The target is a helix-turn-helix transcriptional regulator from Acinetobacter, possibly one domain of the full protein.

Target sequence: MGVMHKFDIDPRISPKQFMELLGCKTTCFYGKIKRGEIKKPYYDGKKITYWHASYVKEIVEKNKLLLCTRQI

The site is a loop and its neighbouring helices, approached by a nanobody of 116 residues.

Starting nanobody: EVQLVESGGGQVETGGSLRLSCQASGSFHSFYLQAWFRQRPGKEREFVATILSRGKPTTYGSSVKGRFTISRDNAKSTVYLQMNSLKPEDTAVYYCYALADGDYSWGQGTQVTVSS

Predicted structure:
């Protein structure tokens, strides 16, 4: 995070990768997008959707903090 | 810090195959993800593929989907890029990338040249 520049190269994360990192299945994941908890993806060609890794990391880390708080 | 070393580049004819390797060395943490990028002559660097540190799922850029396969051998801390059905347009310097624990690393690149 601290050494990752916003305008440097940023790997692309697929929906399946994002779901794996969140621990969230399809219905939950797309519900988060519909509710605005996750922004809509970018497109590469007609079939490939993706998010940038820097964004995905922020969402995954925020979600982990929320889960830890609820368990306590 | 993780250091990344690519290998397996070279010259190949159109329709041929190459397998690139990216070996990680140094202090290891659980990687968030690893990726391949490439820079074609006169072009900006472009995304090729990603893989999570657990080996799946993967994703690909549209220009390489169906022809390239990214994979990982966790025991060897090595990520591979299998490149099949190579085209002259795949001629580029290929770079390995790793993102872990709020930091990232690049390899120095390996040249792939596809002759017609």
């Amino acid at each position: 995070m601290g050494v990752m520049h916003k305008f440097d190269i940023d790997p692309r994360i697929s929906p399946k990768q994002f779901m794996e990192l969140l621990g969230c299945k399809t219905t939950c994941f797309y519900g988060k997008i519909k509710r605005g908890e996750i922004k809509k993806p970018y497109y590469d060609g007609k079939k490939i959707t993706y998010w940038h890794a820097s964004y995905v990391k922020e969402i995954v880390e925020k979600n982990k903090l929320l889960l830890c708080t609820r368990q306590i | 810090e993780v250091q990344l070393v690519e290998s397996g580049g070279g010259q190949v004819e159109t329709g041929g195959s190459l397998r690139l390797s990216c070996q990680a060395s140094g202090s290891f943490h659980s990687f968030y993800l690893q990726a391949w990028f490439r820079q074609r002559p006169g072009k900006e660097r472009e995304f090729v593929a990603t893989i999570l540190s657990r080996g799946k799922p993967t994703t690909y850029g549209s220009s390489v989907k169906g022809r390239f396969t990214i994979s990982r051998d966790n025991a060897k801390s090595t990520v591979y890029l299998q490149m099949n059905s190579l085209k002259p347009e795949d001629t580029a310097v290929y770079y390995c990338y790793a993102l872990a624990d709020g930091d990232y690393s690049w390899g120095q690149g390996t040249q792939v040249t596809v002759s017609s």

Numbering is sequential along each chain. The target loop runs from D10 to S14, beside a helix bearing K16, Q17, E20 and L21. The nanobody's CDRs and framework initially surround target P11, while CDR2 lies along that helix. All structures and outcomes are computational predictions, not experimental measurements. Each variant is built on, and compared with, the best design so far (the incumbent). Substitutions always refer to the binder.

The first variant combines T59E and Y104E. In CDR2, T59 rests on target S14 and Q17; in CDR3, Y104 touches target V3 and M4 and hydrogen-bonds to target D8. The variant ranks worse and has no reliable pose. A carboxylate near the target's aspartates may be repelled, although either substitution could be responsible.

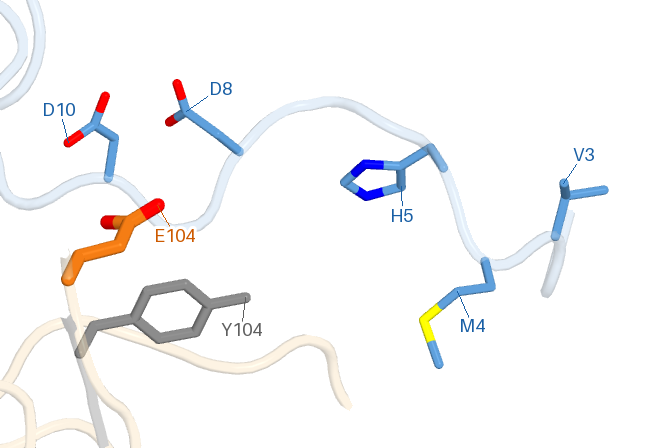
Y104E near target V3, M4, D8 and D10, with the old side chain gray, the new one orange and target residues blue. Throughout, dashed lines are the polar contacts of just the one model drawn; the discussion ignores those that don't recur across predictions.

L33T alters a CDR1 leucine lying against target P11 and I13. It ranks worse, leaving the binding mode uncertain. The shorter, more polar threonine probably covers this nonpolar patch less well.

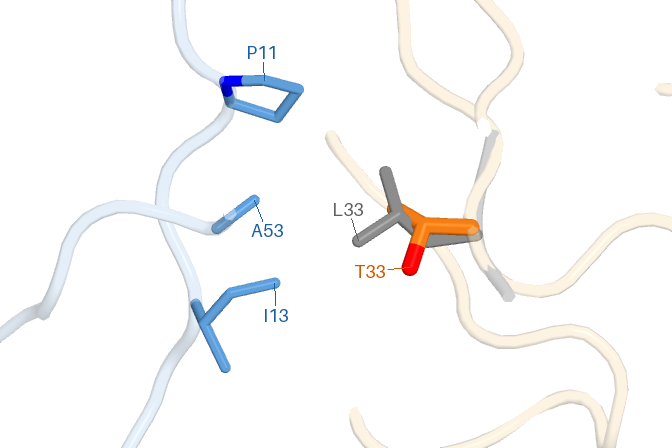
L33T overlaid on the earlier pose, with target P11, I13 and A53.

Y32I is paired with T50Y. Y32 in CDR1 only grazes target L21, K57, V60 and E61, whereas T50 in CDR2 touches target P11 and hydrogen-bonds to target Q17 and the R12 backbone. The pair ranks worse. No dependable complex emerges, perhaps because tyrosine is too large for the threonine's niche.

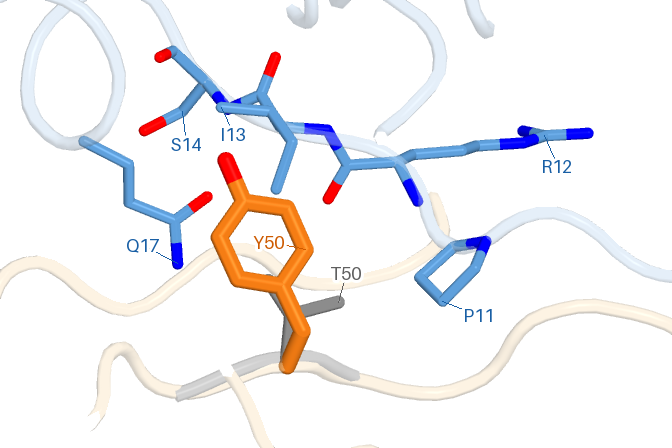
T50Y overlaid on the earlier pose, with target P11, R12 and Q17.

T59Y and Y97F change the threonine on target S14 and Q17 and a CDR3 tyrosine on target P11. This variant ranks worse, without a trustworthy pose. Added bulk at 59 and the missing hydroxyl at 97 cannot be separated as causes.

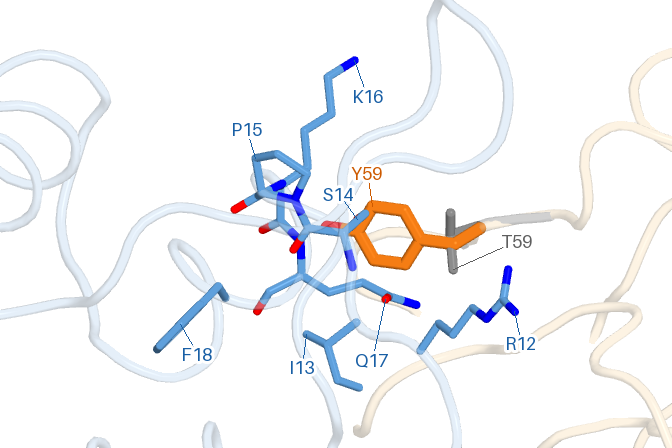
T59Y overlaid on the earlier pose, with target S14, K16 and Q17.

P57V comes with D103N. In CDR2, P57 lies against target K16, Q17 and E20, its backbone hydrogen-bonding to Q17; D103 in CDR3 has no lasting contact. The variant ranks better and becomes the incumbent. V57 keeps the K16 and Q17 contacts, and N103 stays off the interface. Binder G55 gains a backbone hydrogen bond to target E20 and binder F31 reaches target V56, while binder L33 leaves target I13. Removing proline may let CDR2 settle, though the lost negative charge could also contribute.

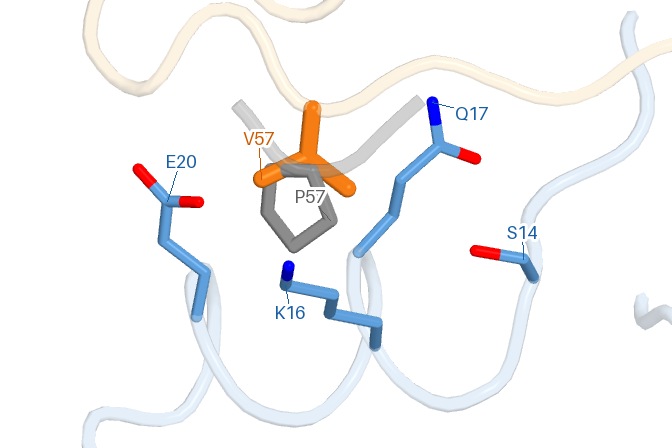
P57V with target S14, K16, Q17 and E20.

F31I and G55S replace a CDR1 ring resting on target L21 and V56 and the CDR2 glycine bonded to target E20. The ranking is essentially unchanged, and the incumbent stays. I31 makes no persistent contact, while S55 lies against E20 and binder F37 gains target D10. Gains and losses may cancel.

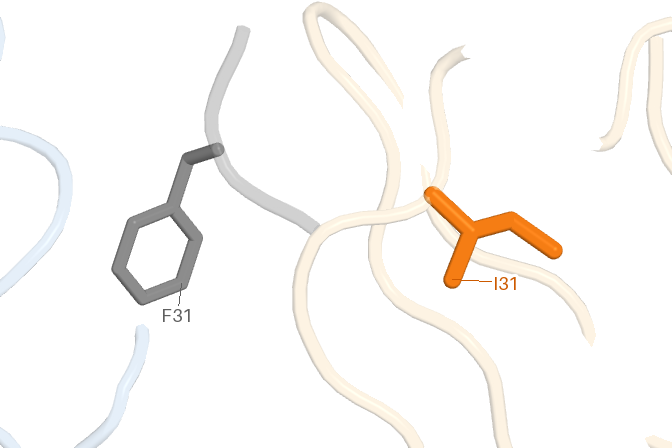
F31I, with the old binder overlaid on the new pose and no target residue close enough to draw.

A35K and Y97R affect CDR1 and CDR3 residues that both touch target P11. The result ranks far worse and cannot be placed reliably. Long, charged side chains probably fit poorly around the nonpolar proline, despite the aspartates nearby.

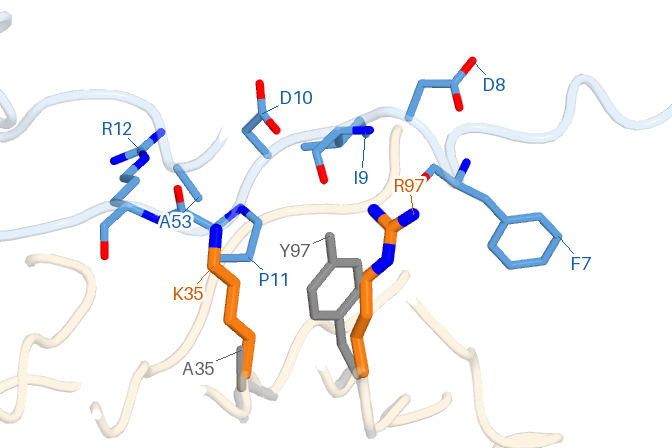
A35K and Y97R overlaid on the earlier pose, with target D8, D10 and P11.

T50S, L52A and L99R are made together. T50 hydrogen-bonds to target R12 and Q17, L52 in CDR2 covers target Q17, E20 and L21, and L99 in CDR3 brushes target A53. This combination ranks far worse, with no settled pose. Trimming CDR2 may remove useful packing, and arginine may be unwelcome near target K57.

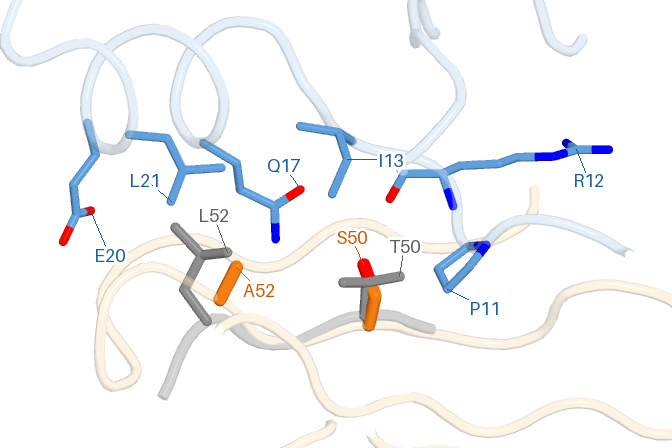
T50S and L52A overlaid on the earlier pose, with target R12, Q17, E20 and L21.

F31I alone removes the ring on target L21 and V56. It ranks far worse, and the pose becomes uncertain. Lost aromatic packing is a possible reason, but the same substitution was tolerated alongside G55S, so any need for the ring depends on context.

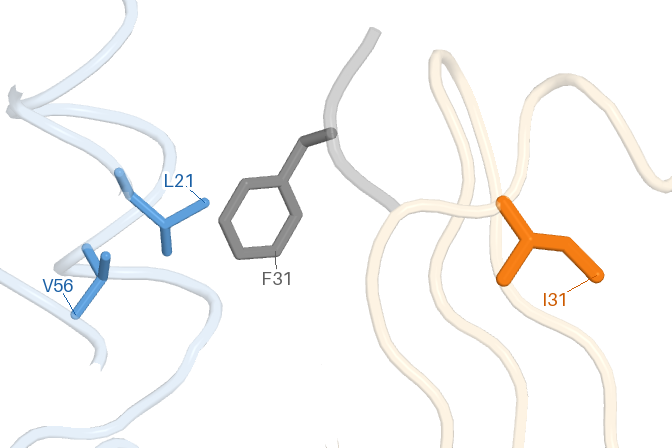
F31I overlaid on the earlier pose, with target L21 and V56.

G55L and Y97R replace the glycine bonded to target E20 and the tyrosine on target P11. The variant ranks worse and yields no convincing complex. Charge beside the proline is again a suspect, although leucine's share is unknown.

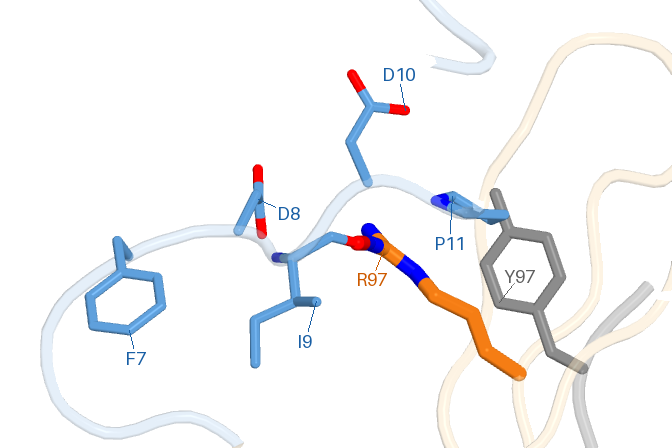
Y97R with target F7, D8, D10 and P11.

G55S alone adds a small polar side chain where the binder's backbone meets target E20. Ranking better, it becomes the incumbent. S55 only skims E20; binder F37 gains target D10 and binder V57 gains E20, while binder L52 loses E20 and binder F31 leaves target L21 and V56. The benefit may come from a small repositioning of the whole nanobody.

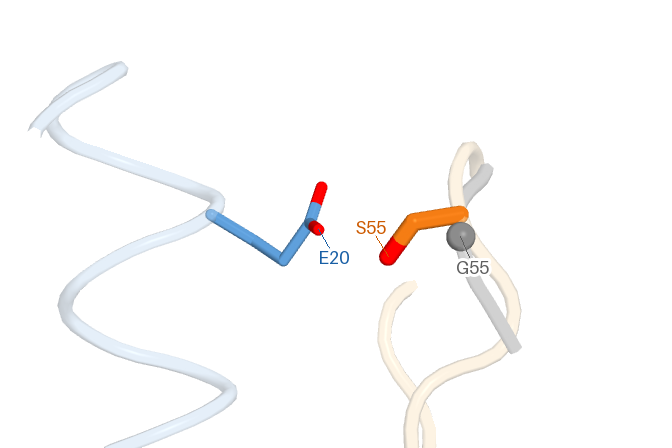
G55S beside target E20.

L33T and A35G shrink CDR1 side chains that both contact target P11. Together they rank far worse, with no reliable pose. They plausibly hollow out the surface that holds the proline.

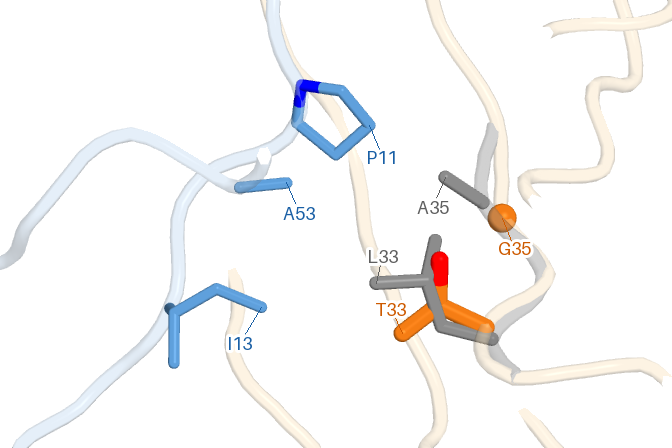
L33T and A35G overlaid on the earlier pose, with target P11 and I13.

I51Y, at a CDR2 residue in marginal contact with target Q17, accompanies Y97F over target P11. The variant ranks far worse, and its placement is unresolved. Position 51 usually faces into the nanobody fold, where tyrosine may crowd its neighbours, but Y97F could also matter.

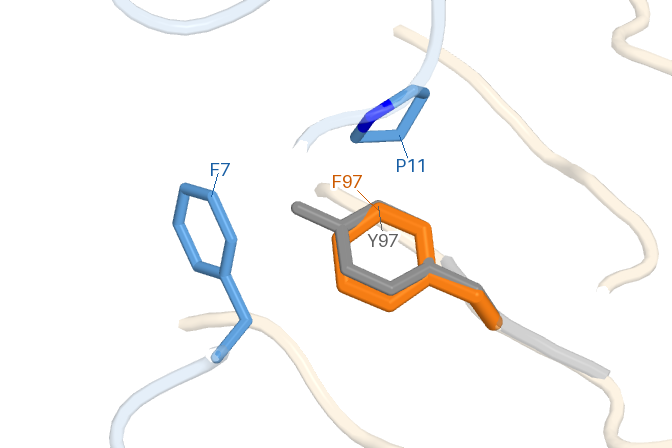
Y97F overlaid on the earlier pose, with target F7 and P11.

Y32F, T50D and Y104H come next. Y32 now lies on target L21, T50 hydrogen-bonds to target R12 and Q17, and Y104 has no steady partner. The trio ranks far worse, lacking a dependable pose. Aspartate at 50 is a plausible cause, as it brings charge into a close polar contact and cannot donate a hydrogen bond as threonine does.

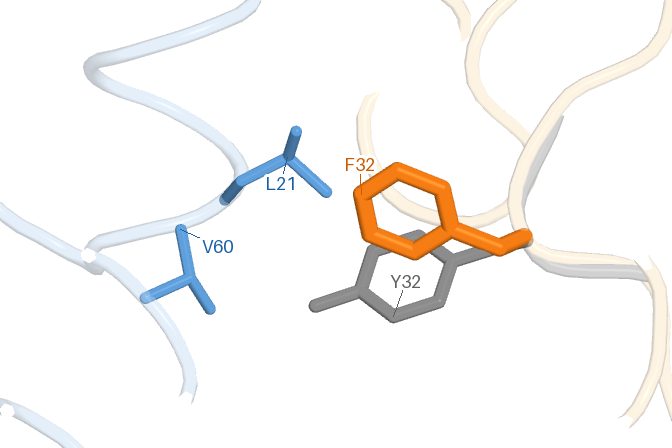
Y32F overlaid on the earlier pose, with target L21 and V60.

L52I, S55I and Y97T alter residues that respectively cover target Q17 and L21, skim target E20 and touch target P11. This set ranks far worse, with an uncertain binding mode. All the new side chains branch close to the backbone, which may distort the fit.

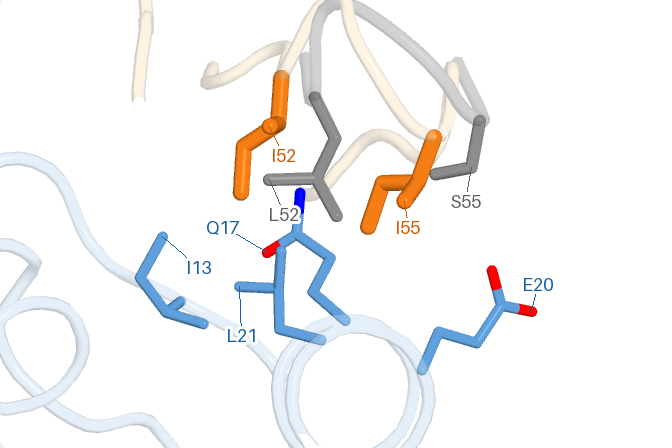
L52I and S55I with target Q17, E20 and L21.

Y97L and L99M change the CDR3 tyrosine on target P11 and a leucine that now grazes target K57. The pair ranks better and is carried forward. L97 still touches P11, M99 lies against target A53 and K57, and binder Y104 now contacts P11 and hydrogen-bonds to target D10. Leucine may make room for Y104 while flexible methionine extends the packing; neither is tested alone.

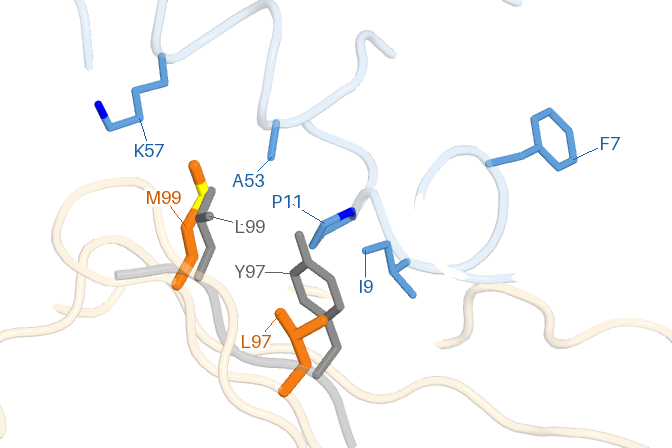
Y97L and L99M with target P11, A53 and K57.

S55Y enlarges the serine, which by now rests against target E20. It ranks far worse, and no credible pose is found. The ring may be hard to accommodate with CDR2 in its present form.

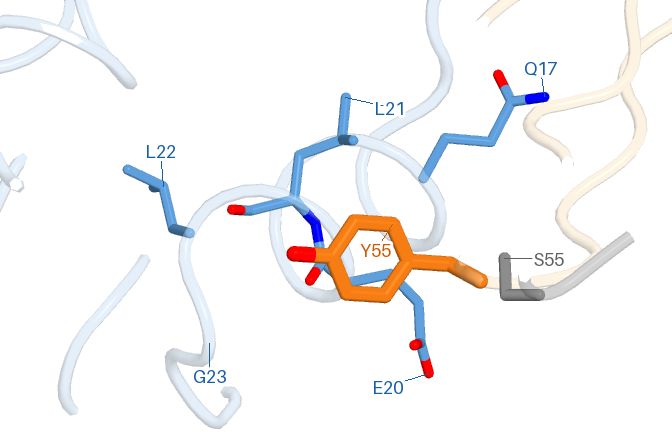
S55Y overlaid on the earlier pose, with target Q17, E20 and L21.

S55Y is then combined with F31I, at a position that no longer holds a steady contact. This variant ranks worse. Y55 lies against target E20, as serine did, and I31 remains disengaged. The contacts explain neither the decline nor why it is milder than with S55Y alone.

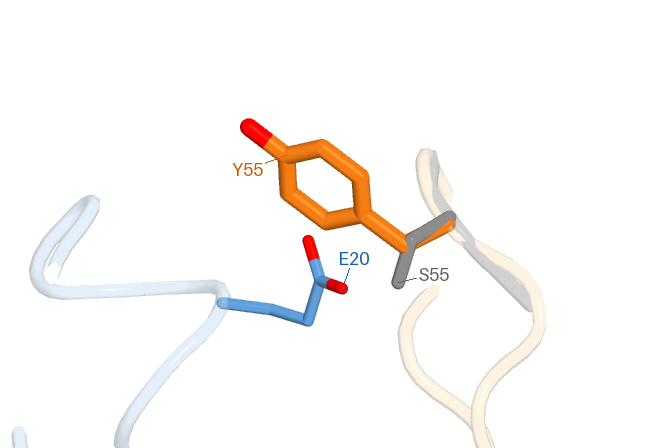
S55Y beside target E20.

S55Y is also combined with V57S and D101N. S55 touches target E20, V57 lies on target K16 and Q17 with a backbone hydrogen bond to Q17, and D101 in CDR3 grazes target K57. The variant ranks better and replaces the incumbent. Y55 rests on E20 and hydrogen-bonds to its backbone, while S57 gives up valine's packing, keeps the bond to Q17 and adds one to E20. N101 remains peripheral, and binder T50 loses its bond to Q17. The smaller, polar residue at 57 may let tyrosine fit, although D101N could contribute.

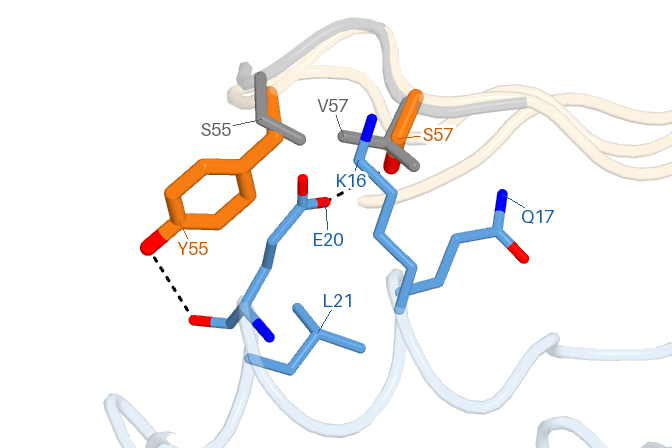
V57S and S55Y with target K16, Q17, E20 and L21.

This last variant is the best overall. It ranks far better than the start, has a confidently predicted interface, and carries G55Y, P57S, Y97L, L99M, D101N and D103N.

Final nanobody: EVQLVESGGGQVETGGSLRLSCQASGSFHSFYLQAWFRQRPGKEREFVATILSRYKSTTYGSSVKGRFTISRDNAKSTVYLQMNSLKPEDTAVYYCLAMANGNYSWGQGTQVTVSS

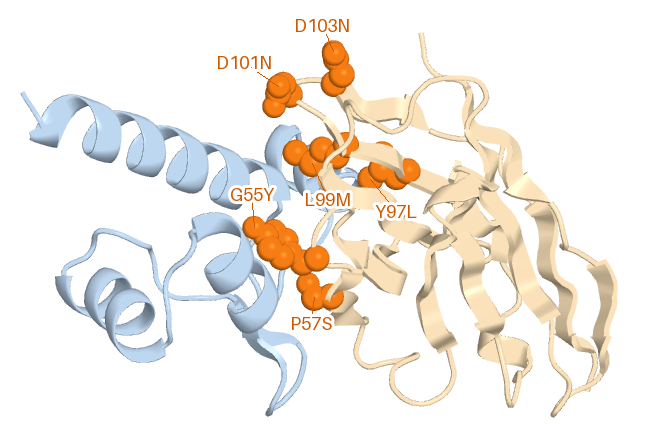
The final complex, with the target pale blue, the binder pale orange and side chains that differ from the start as orange spheres.

The predictions favor a nonpolar pocket around target P11, formed by binder L33, A35, F37, F47 and L97, with binder Y104 also hydrogen-bonding to target D10. Framework aromatics F37 and W106 cover target I9, and the flexible binder M99 reaches target A53. Along the target helix, they favor binder L52 over Q17 and L21, and hydroxyl-bearing Y55 and S57 at E20. Binder T50 bonds to the target R12 backbone, binder T59 rests on target Q17, and framework S62 bonds to target D44. Binder E44 remains near the like charge of target D8, and no substitution there is tested.

The predictions disfavor a smaller, polar residue at binder position 33 and tyrosine at 55 without its accompanying substitutions. With less certainty, because the substitutions came in groups, they also disfavor charge at 35 or 97 and replacement of T50 or L52. Positions 31 and 55 show that a side chain should be judged together with the rest of the design.